# Variants of an antibody Fv against a phosphotransferase IIB component

The target was the lichenan-specific phosphotransferase enzyme IIB component from Lactobacillales.

Target sequence: MTKTIILACVGGLTTSMLVERINEVIHRDQLDYSFYSIGITGMNNLKNIDVLLLSPQLAYLEEKAKASLQVPVAVISDEDFELMRGEEVLRQAEVLMD

Starting Fv, numbered sequentially along each chain: VH: QVQLVQSGAEVKKPGSSVKVSCKASGGTTIRLRISWVRQAPGQGLEYLGQILLSKGKIKYNEKFKGRVTITADKSTSTAYMELSSLRSEDTAVYYCARGGDGDDMDSTPIAYWGQGTMVTVSS VL: DVVMTQSPLSLPVTLGQPASISCRSSQSLVSSLGNNYLYWFQQRPGQSPRRLIYKASNRASGVPDRFSGSGSGTDFTLKISRVEAEDVGVYYCMQSVESPFTFGQGTKLEIK

The predicted pose of the binder on its target:
Amino acid sequence: MTKTIILACVGGLTTSMLVERINEVIHRDQLDYSFYSIGITGMNNLKNIDVLLLSPQLAYLEEKAKASLQVPVAVISDEDFELMRGEEVLRQAEVLMD
Amino acid sequence: QVQLVQSGAEVKKPGSSVKVSCKASGGTTIRLRISWVRQAPGQGLEYLGQILLSKGKIKYNEKFKGRVTITADKSTSTAYMELSSLRSEDTAVYYCARGGDGDDMDSTPIAYWGQGTMVTVSS
Amino acid sequence: DVVMTQSPLSLPVTLGQPASISCRSSQSLVSSLGNNYLYWFQQRPGQSPRRLIYKASNRASGVPDRFSGSGSGTDFTLKISRVEAEDVGVYYCMQSVESPFTFGQGTKLEIK
């Protein structure tokens, strides 16, 4: 069964590169994950997801997201986001889903 | 600097087993994937299977299912491949390899190769 | 299993001349993300394989720019613009779109 991992973000080049890196890891490791990013407005329509990650710029939404969603929610660290550590970010999501 | 160091050459009798080790160093260990590939003398490359050490997830080439067992010790970044019921046609160099670093947009599943381990099966 | 077919299997080349190796797959190697999951490896005599090209056209770090990869779908090509003595060896293509990963038969490049 495919696990769905969502990154909520404000967009930009760093986000785009991080998403690409994570999808390359999913392919390399042949993982049954669906991973994509959404903007803030897309958070209102989330269905059938397994975990939500928030970029650091959206950290202020963490508690609201946890309260309104019935899935794990976490914020990516400033360092992992800025250095585009796709390996670490994917690991963070996996720990939350387990 | 990424390195994969394999255990030494082995000479085995038909019907026995061999276990080859592969220790990875010098790269990220967060999502270390180790693949096993063999090459009979003068022949091409043949994929045996792989293990993702972080999750313990194993995939085998179905052609070898039942004879190949892949295991790992995550704490030492070491993978093992055991081939049982050895036959003369199993004589080959056995390679381990690791995947590329996805954070370099290099998602090659078999990117860096060990030095190889010669396994000779003879009566 | 995806079948990978290389041609030629033997490739004698004069130093300084171009070389071209073909790899064909029994099914498309294009992912839903648009990537061609096709790789090229070089194995020099007595050595472990070394990757040259990933995702059909990207040179791995440290690979000279005389090596280039092209192609899409089921037909792929490795080119060496000017062959040097150090290029002697066997070249393999590999696919990762499906497990098990499968290799072409190999192309032995020799200097004549």
């Amino acid at each position: 069964m495919t696990k769905t991992i969502i990154l909520a973000c404000v967009g930009g080049l760093t986000t785009s590169m991080l998403v690409e890196r994570i999808n390359e890891v999913i392919h390399r490791d042949q993982l049954d994950y669906s991973f994509y990013s959404i903007g803030i407005t897309g958070m209102n329509n989330l269905k059938n997801i397994d975990v939500l990650l928030l970029s650091p710029q959206l950290a202020y939404l963490e508690e609201k997201a946890k309260a309104s969603l019935q899935v794990p929610v976490a914020v990516i660290s400033d360092e992992d986001f800025e250095l585009m550590r796709g390996e670490e970010v994917l690991r963070q999501a996996e720990v939350l889903m387990d | 600097q990424v390195q994969l160091v394999q255990s030494g050459a082995e000479v085995k009798k038909p019907g026995s087993s061999v276990k080859v080790s592969c220790k990875a160093s010098g790269g990220t260990t967060i999502r270390l994937r180790i693949s096993w590939v063999r090459q009979a003398p003068g022949q091409g490359l043949e994929y045996l299977g792989q293990i993702l050490l972080s999750k313990g997830k194993i995939k085998y080439n179905e052609k070898f299912k039942g004879r190949v067992t892949i295991t790992a010790d995550k704490s030492t970044s070491t993978a093992y491949m055991e081939l049982s019921s050895l036959r003369s046609e199993d004589t080959a160099v056995y390679y381990c390899a690791r995947g590329g670093d996805g954070d370099d947009m290099d998602s090659t599943p078999i990117a860096y190769w060990g030095q190889g381990t010669m396994v000779t099966v003879s009566s | 299993d995806v079948v990978m077919t290389q041609s030629p299997l033997s490739l004698p080349v004069t130093l300084g001349q171009p070389a071209s190796i073909s790899c064909r797959s029994s099914q498309s190697l294009v992912s839903s993300l648009g990537n061609n999951y096709l790789y090229w490896f070089q194995q020099r005599p007595g050595q472990s394989p070394r990757r040259l090209i990933y995702k059909a056209s990207n040179r791995a770090s440290g690979v000279p720019d005389r090596f280039s990869g092209s192609g899409s779908g089921t037909d792929f090509t490795l080119k060496i613009s000017r062959v040097e003595a150090e290029d002697v060896g066997v070249y393999y293509c590999m696919q990762s779109v499906e497990s098990p990963f499968t290799f072409g038969q190999g192309t032995k490049l020799e200097i004549k």

None of these binders was made or tested; all structures and binding effects are predictions.

## 1. Heavy P109M

Heavy P109M was predicted to be detrimental to binding relative to the starting design. This CDR-H3 proline only grazed target R28, and the methionine mutant could not be placed reliably on the target. Proline restricts the backbone and may have helped shape the loop. The starting design remained the current lead.

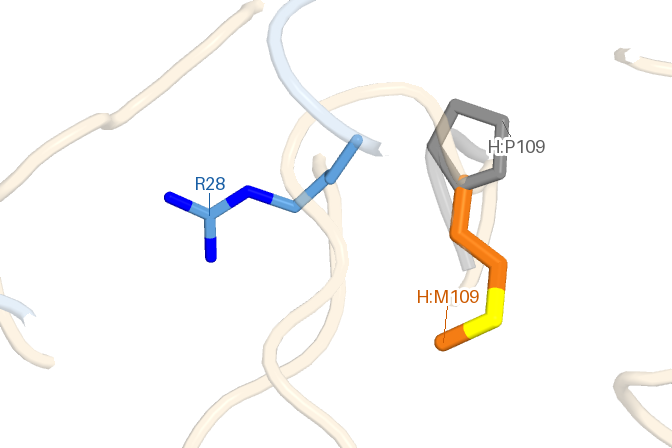
Heavy P109M laid onto the earlier design's pose near target R28, with the old side chain gray, the new one orange and the target blue. Only one of the repeated predictions is pictured each time, with dashes for its possible hydrogen bonds; the text follows the consensus of the predictions, so the two can differ.

## 2. Heavy D103Q and S107W

Given heavy D103Q and S107W, the binder was expected to bind worse. In CDR-H3, D103 had hydrogen-bonded to target R21 and the backbone of G86 and E87, while S107 had hydrogen-bonded to target E24. The mutant had no dependable pose, so neither change could be singled out, and both were dropped.

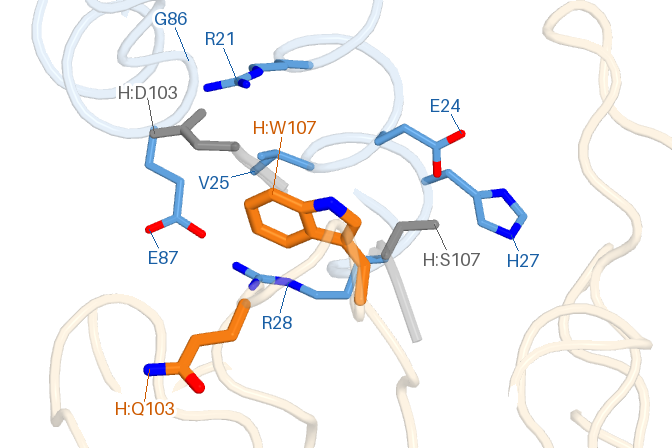
Heavy D103Q and S107W, with target R21, E24, V25, H27, R28, G86 and E87.

## 3. Heavy S107F

With heavy S107F, predicted binding improved. The serine had lain against target E24 and R28; phenylalanine kept both contacts and reached V25 on the same helix. The serine's hydrogen bond was lost, as were those from heavy D103 to target R21, G86 and E87, so covering this partly nonpolar patch apparently outweighed them. This mutant became the current lead.

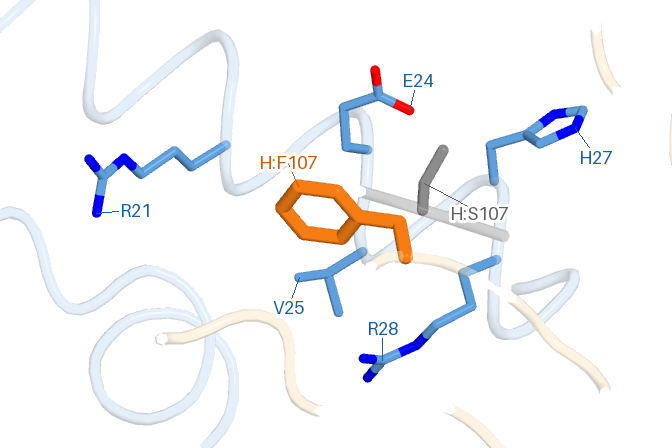
Heavy S107F, with target R21, E24, V25, H27 and R28.

## 4. Heavy T108Y

The heavy T108Y mutant was modelled as binding far worse and was set aside. The threonine, next to the new phenylalanine in CDR-H3, had made only glancing contact with target R28. The loop may have lacked room for tyrosine, but without a reliable pose the contacts offered no explanation.

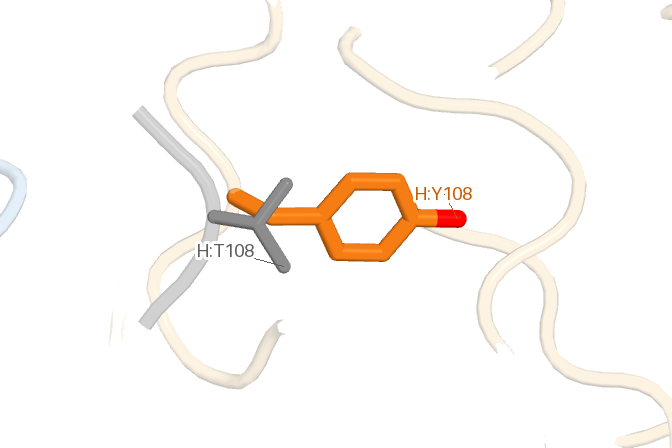
Heavy T108Y, with no target residue close enough to be drawn.

## 5. Heavy R33N and light Y37R

Our model estimated that heavy R33N with light Y37R greatly boosted binding. In CDR-H1, R33 had formed a salt bridge with target D29 but sat close to the positive charge of target R28. Asparagine hydrogen-bonded to D29 without that repulsion. In CDR-L1, R37 replaced the tyrosine's hydrogen bond to target E24 with a salt bridge and still rested against target H27.

Elsewhere, heavy Y47 and Q50 gained contacts with target Q30, and heavy K55 paired with target E94. Better charge matching was a plausible cause, although the two changes were never separated. Both entered the current lead.

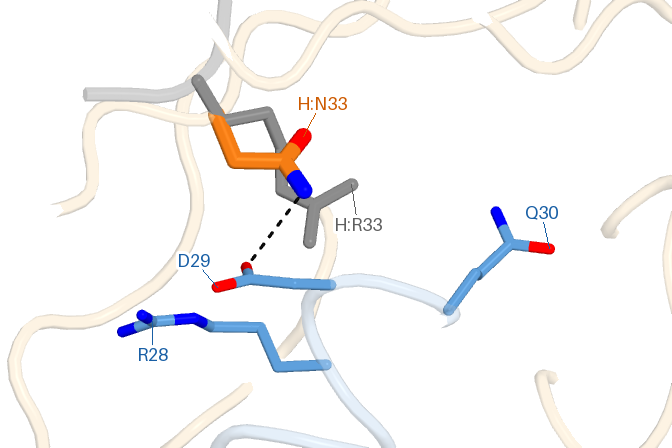
Heavy R33N, with target R28, D29 and Q30.

## 6. Heavy R31Y

Relative to the current lead, heavy R31Y was predicted to benefit binding. This CDR-H1 arginine had formed salt bridges with target D29 and E94, but it too lay near target R28. Tyrosine kept the packing against target V25 and L90, extended it to L31, R91 and E94, and hydrogen-bonded to E94 and the R91 backbone.

Nearby, heavy T29 gained hydrogen bonds to target R28 and E87, and the heavy I30 backbone also bonded to E87. Broader packing and less repulsion probably repaid the lost salt bridges. The change was carried forward.

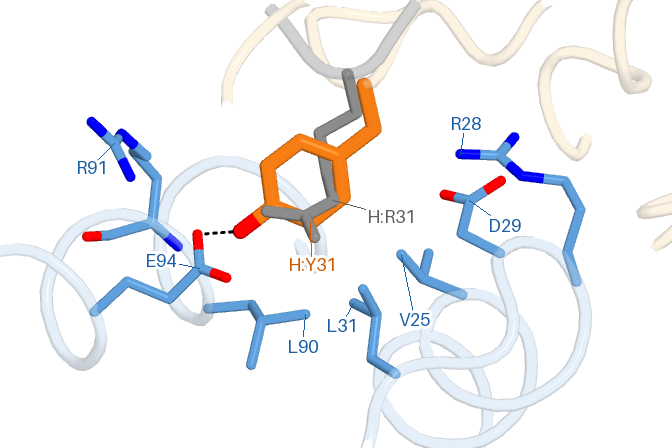
Heavy R31Y, with target V25, R28, D29, L31, L90, R91 and E94.

## 7. Heavy Q50W and light F101E

Given heavy Q50W and light F101E, the binder was expected to bind far worse. Both positions had held target Q30, the CDR-H2 glutamine by a hydrogen bond and the CDR-L3 phenylalanine by packing. Tryptophan lay against target D29 and Q30 without that bond, and glutamate scarcely reached Q30. Either loss could have mattered, and neither change was kept.

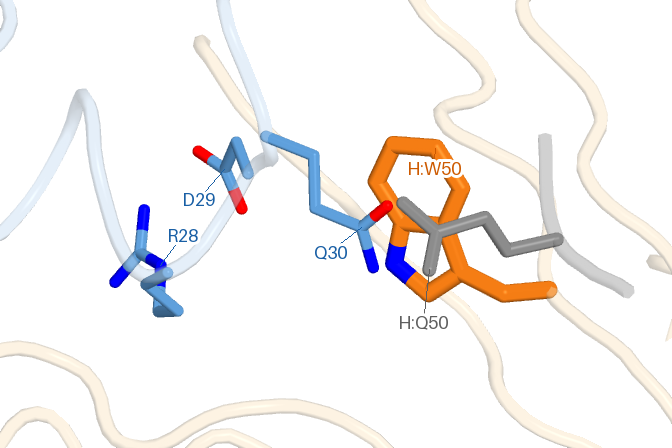
Heavy Q50W, with target R28, D29 and Q30.

## 8. Heavy F107M

With heavy F107M, predicted binding suffered. In the current lead, the ring spanned target R21, E24, V25 and R28. Methionine retained the first three but lost R28, suggesting that a flexible chain covered this helical face less well than a flat ring. Phenylalanine stayed.

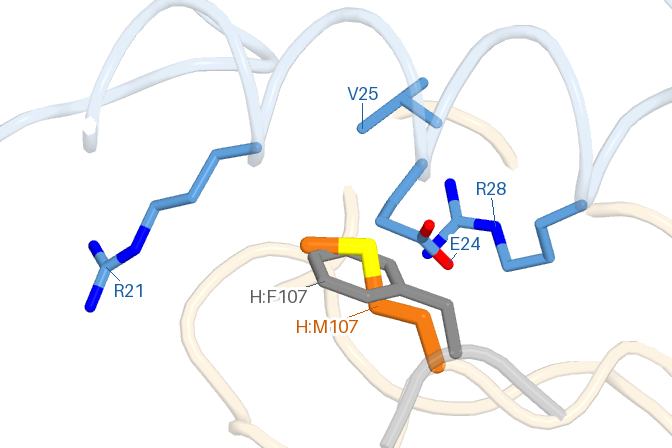
Heavy F107M, with target R21, E24, V25 and R28.

## 9. Heavy M105H and light L33Y

The mutant carrying heavy M105H and light L33Y was modelled as binding worse. The CDR-H3 methionine had packed against target E20 and R21, whereas histidine only brushed M17 and R21. In CDR-L1, tyrosine kept the leucine's contact with target N23 and added a hydrogen bond. Lost methionine packing seemed the likelier cause, but it was not isolated. Both changes were dropped.

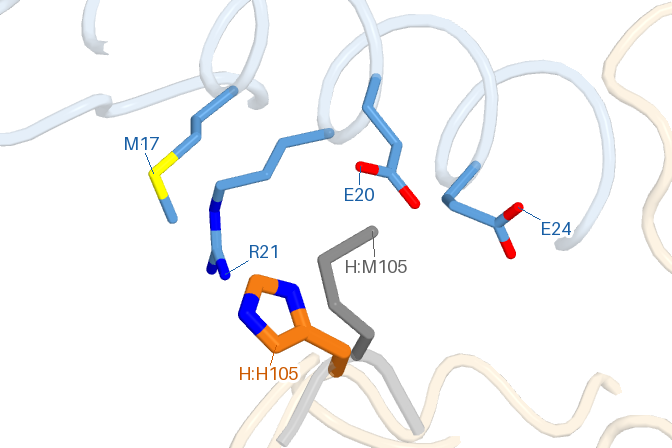
Heavy M105H, with target M17, E20, R21 and E24.

## 10. Heavy F107Y and light L33S

Our model estimated that heavy F107Y with light L33S left binding about the same. Tyrosine covered the same target residues as phenylalanine, while serine gave up the contact with target N23. That contact looked dispensable, unless the two changes offset each other. The current lead stood.

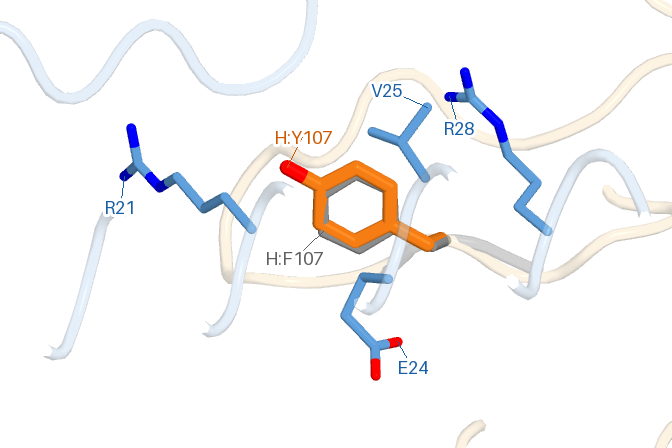
Heavy F107Y, with target R21, E24, V25 and R28.

## 11. Heavy F107L

Heavy F107L was predicted to be strongly detrimental to binding. Leucine touched only target E24, losing R21, V25 and R28. Contacts also shifted in CDR-H1, where heavy T29 and I30 lost their hydrogen bonds to target E87 and heavy T28 gained one. Hydrophobicity without the ring's reach appeared insufficient, and the change was rejected.

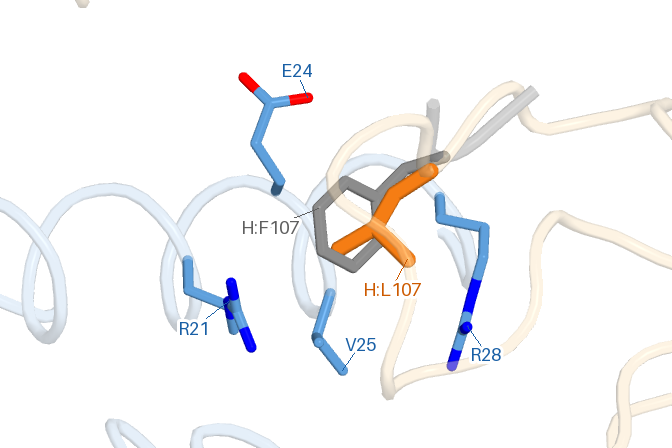
Heavy F107L, with target R21, E24, V25 and R28.

## 12. Heavy F107M and light S99H

Given heavy F107M and light S99H, the binder was expected to bind far worse. Methionine now reached only target E24 and V25. The CDR-L3 serine had skimmed target Q30; histidine made no lasting contact, and heavy Q50 lost its hydrogen bond to Q30. Since F107M alone had cost less, histidine may have added to the damage. Neither was retained.

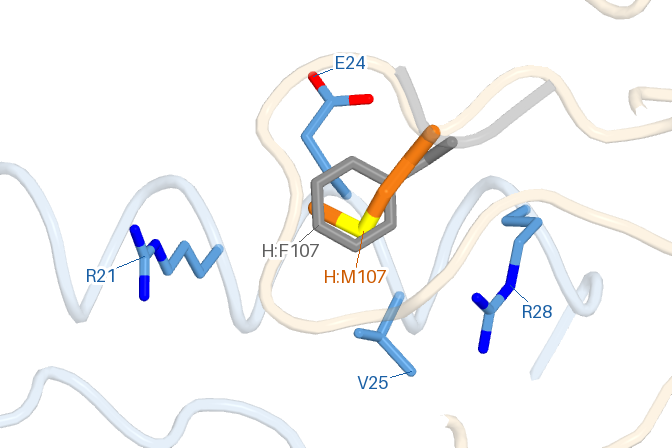
Heavy F107M, with target R21, E24, V25 and R28.

## 13. Heavy F107Y

With heavy F107Y alone, predicted binding was essentially unaffected. Tyrosine lay across target E24, V25 and R28, though this time it missed R21. Its hydroxyl brought no evident advantage, so phenylalanine stayed. The result also suggested that light L33S had been roughly neutral in mutant 10.

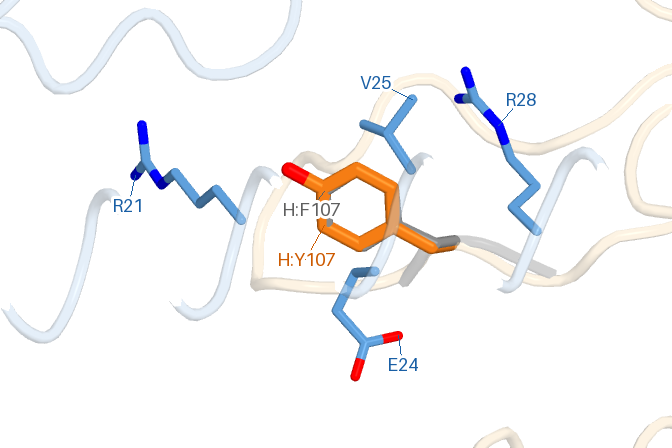
Heavy F107Y, with target R21, E24, V25 and R28.

## 14. Heavy G102Q

The heavy G102Q mutant was modelled as binding worse. The backbone of this CDR-H3 glycine had hydrogen-bonded to target R21; glutamine instead bonded to target E88 and the backbone of G86 and E87. Meanwhile, heavy T29, K57 and M105 lost contacts with target R28, D32 and E20, respectively. The new bonds may have come at the expense of the wider fit, and glycine was kept.

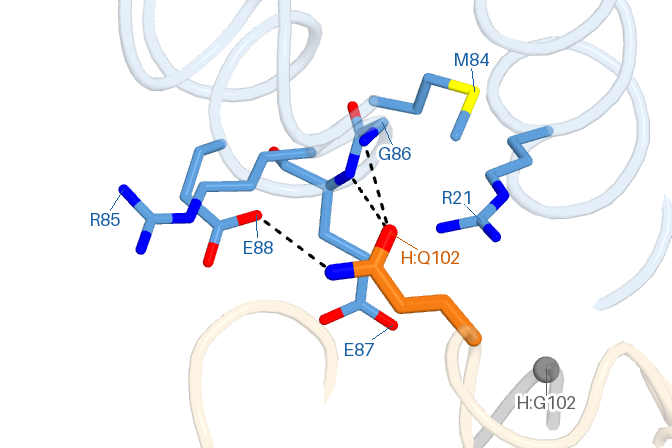
Heavy G102Q, with target R21, M84, R85, G86, E87 and E88.

## 15. Heavy K57L

Our model estimated that heavy K57L did not appreciably change binding. The CDR-H2 lysine had formed a salt bridge with D32 in a target loop, while leucine only grazed target L31. The bridge apparently contributed little, as is common for ion pairs exposed to water. The current lead was unchanged.

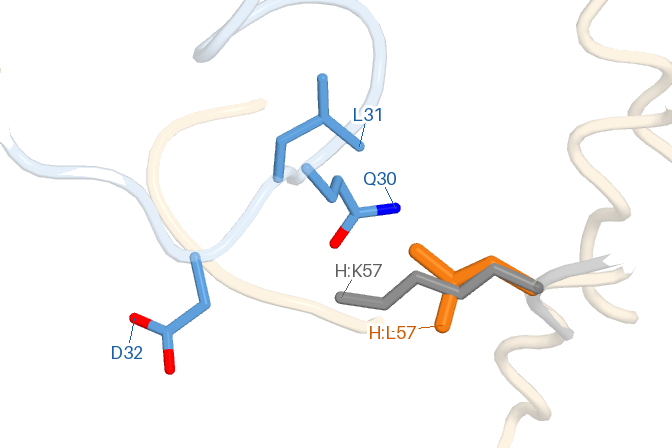
Heavy K57L, with target Q30, L31 and D32.

## 16. Heavy I58T and light F101Y

Heavy I58T with light F101Y was predicted to be about neutral for binding. Neither side chain at heavy 58, in CDR-H2, engaged the target consistently. Light Y101 kept the ring against target Q30 and added a hydrogen bond, perhaps offset by the loss of heavy Y31 packing against target R91 and of the heavy K55 salt bridge to target E94. Neither change was adopted.

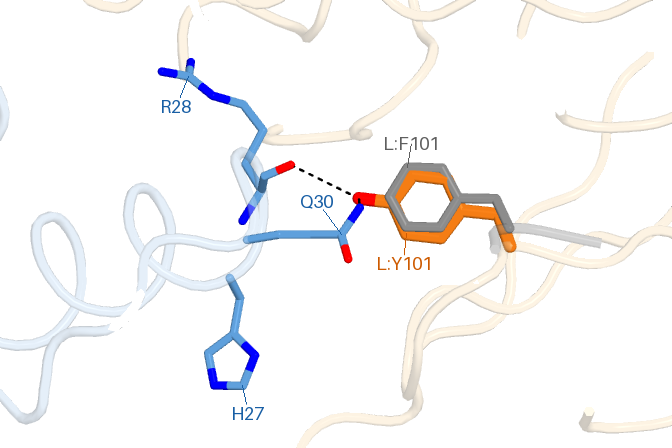
Light F101Y, with target H27, R28 and Q30.

## The best design and what the target favored

Mutant 6 was the best overall, carrying heavy R31Y, R33N and S107F and light Y37R. It had a confidently modelled interface and was predicted to bind far better than the start.

Final Fv: VH: QVQLVQSGAEVKKPGSSVKVSCKASGGTTIYLNISWVRQAPGQGLEYLGQILLSKGKIKYNEKFKGRVTITADKSTSTAYMELSSLRSEDTAVYYCARGGDGDDMDFTPIAYWGQGTMVTVSS VL: DVVMTQSPLSLPVTLGQPASISCRSSQSLVSSLGNNRLYWFQQRPGQSPRRLIYKASNRASGVPDRFSGSGSGTDFTLKISRVEAEDVGVYYCMQSVESPFTFGQGTKLEIK

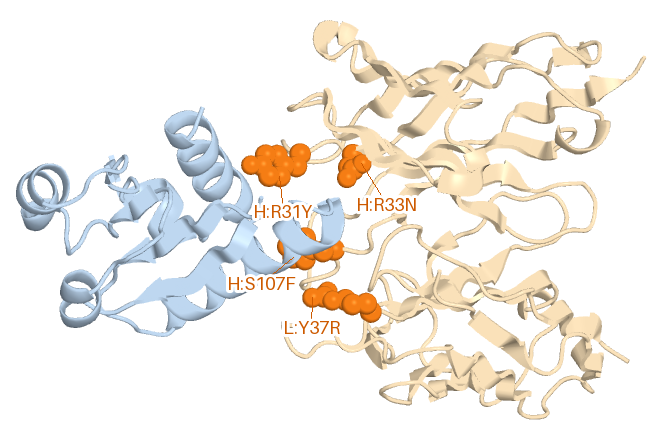
The final complex, with the target pale blue, the binder pale orange and side chains that differ from the start as orange spheres.

The predictions favored two aromatic anchors. At heavy 107, phenylalanine or tyrosine spanned target E24, V25 and R28, which serine, methionine and leucine each covered only in part. At heavy 31, tyrosine combined packing around target V25 and L90 with a hydrogen bond to E94. As a pair, neutral asparagine at heavy 33, facing target D29, and arginine at light 37, facing target E24, were also favored.

Paired changes gave more tentative support for keeping heavy Q50 and an aromatic ring at light 101 against target Q30, and heavy M105 against target E20 and R21. Heavy 57 and light 33 appeared tolerant. The predictions argued against CDR-H1 arginines near target R28, even when they formed salt bridges, and against the larger side chains tried at heavy G102, T108 and P109.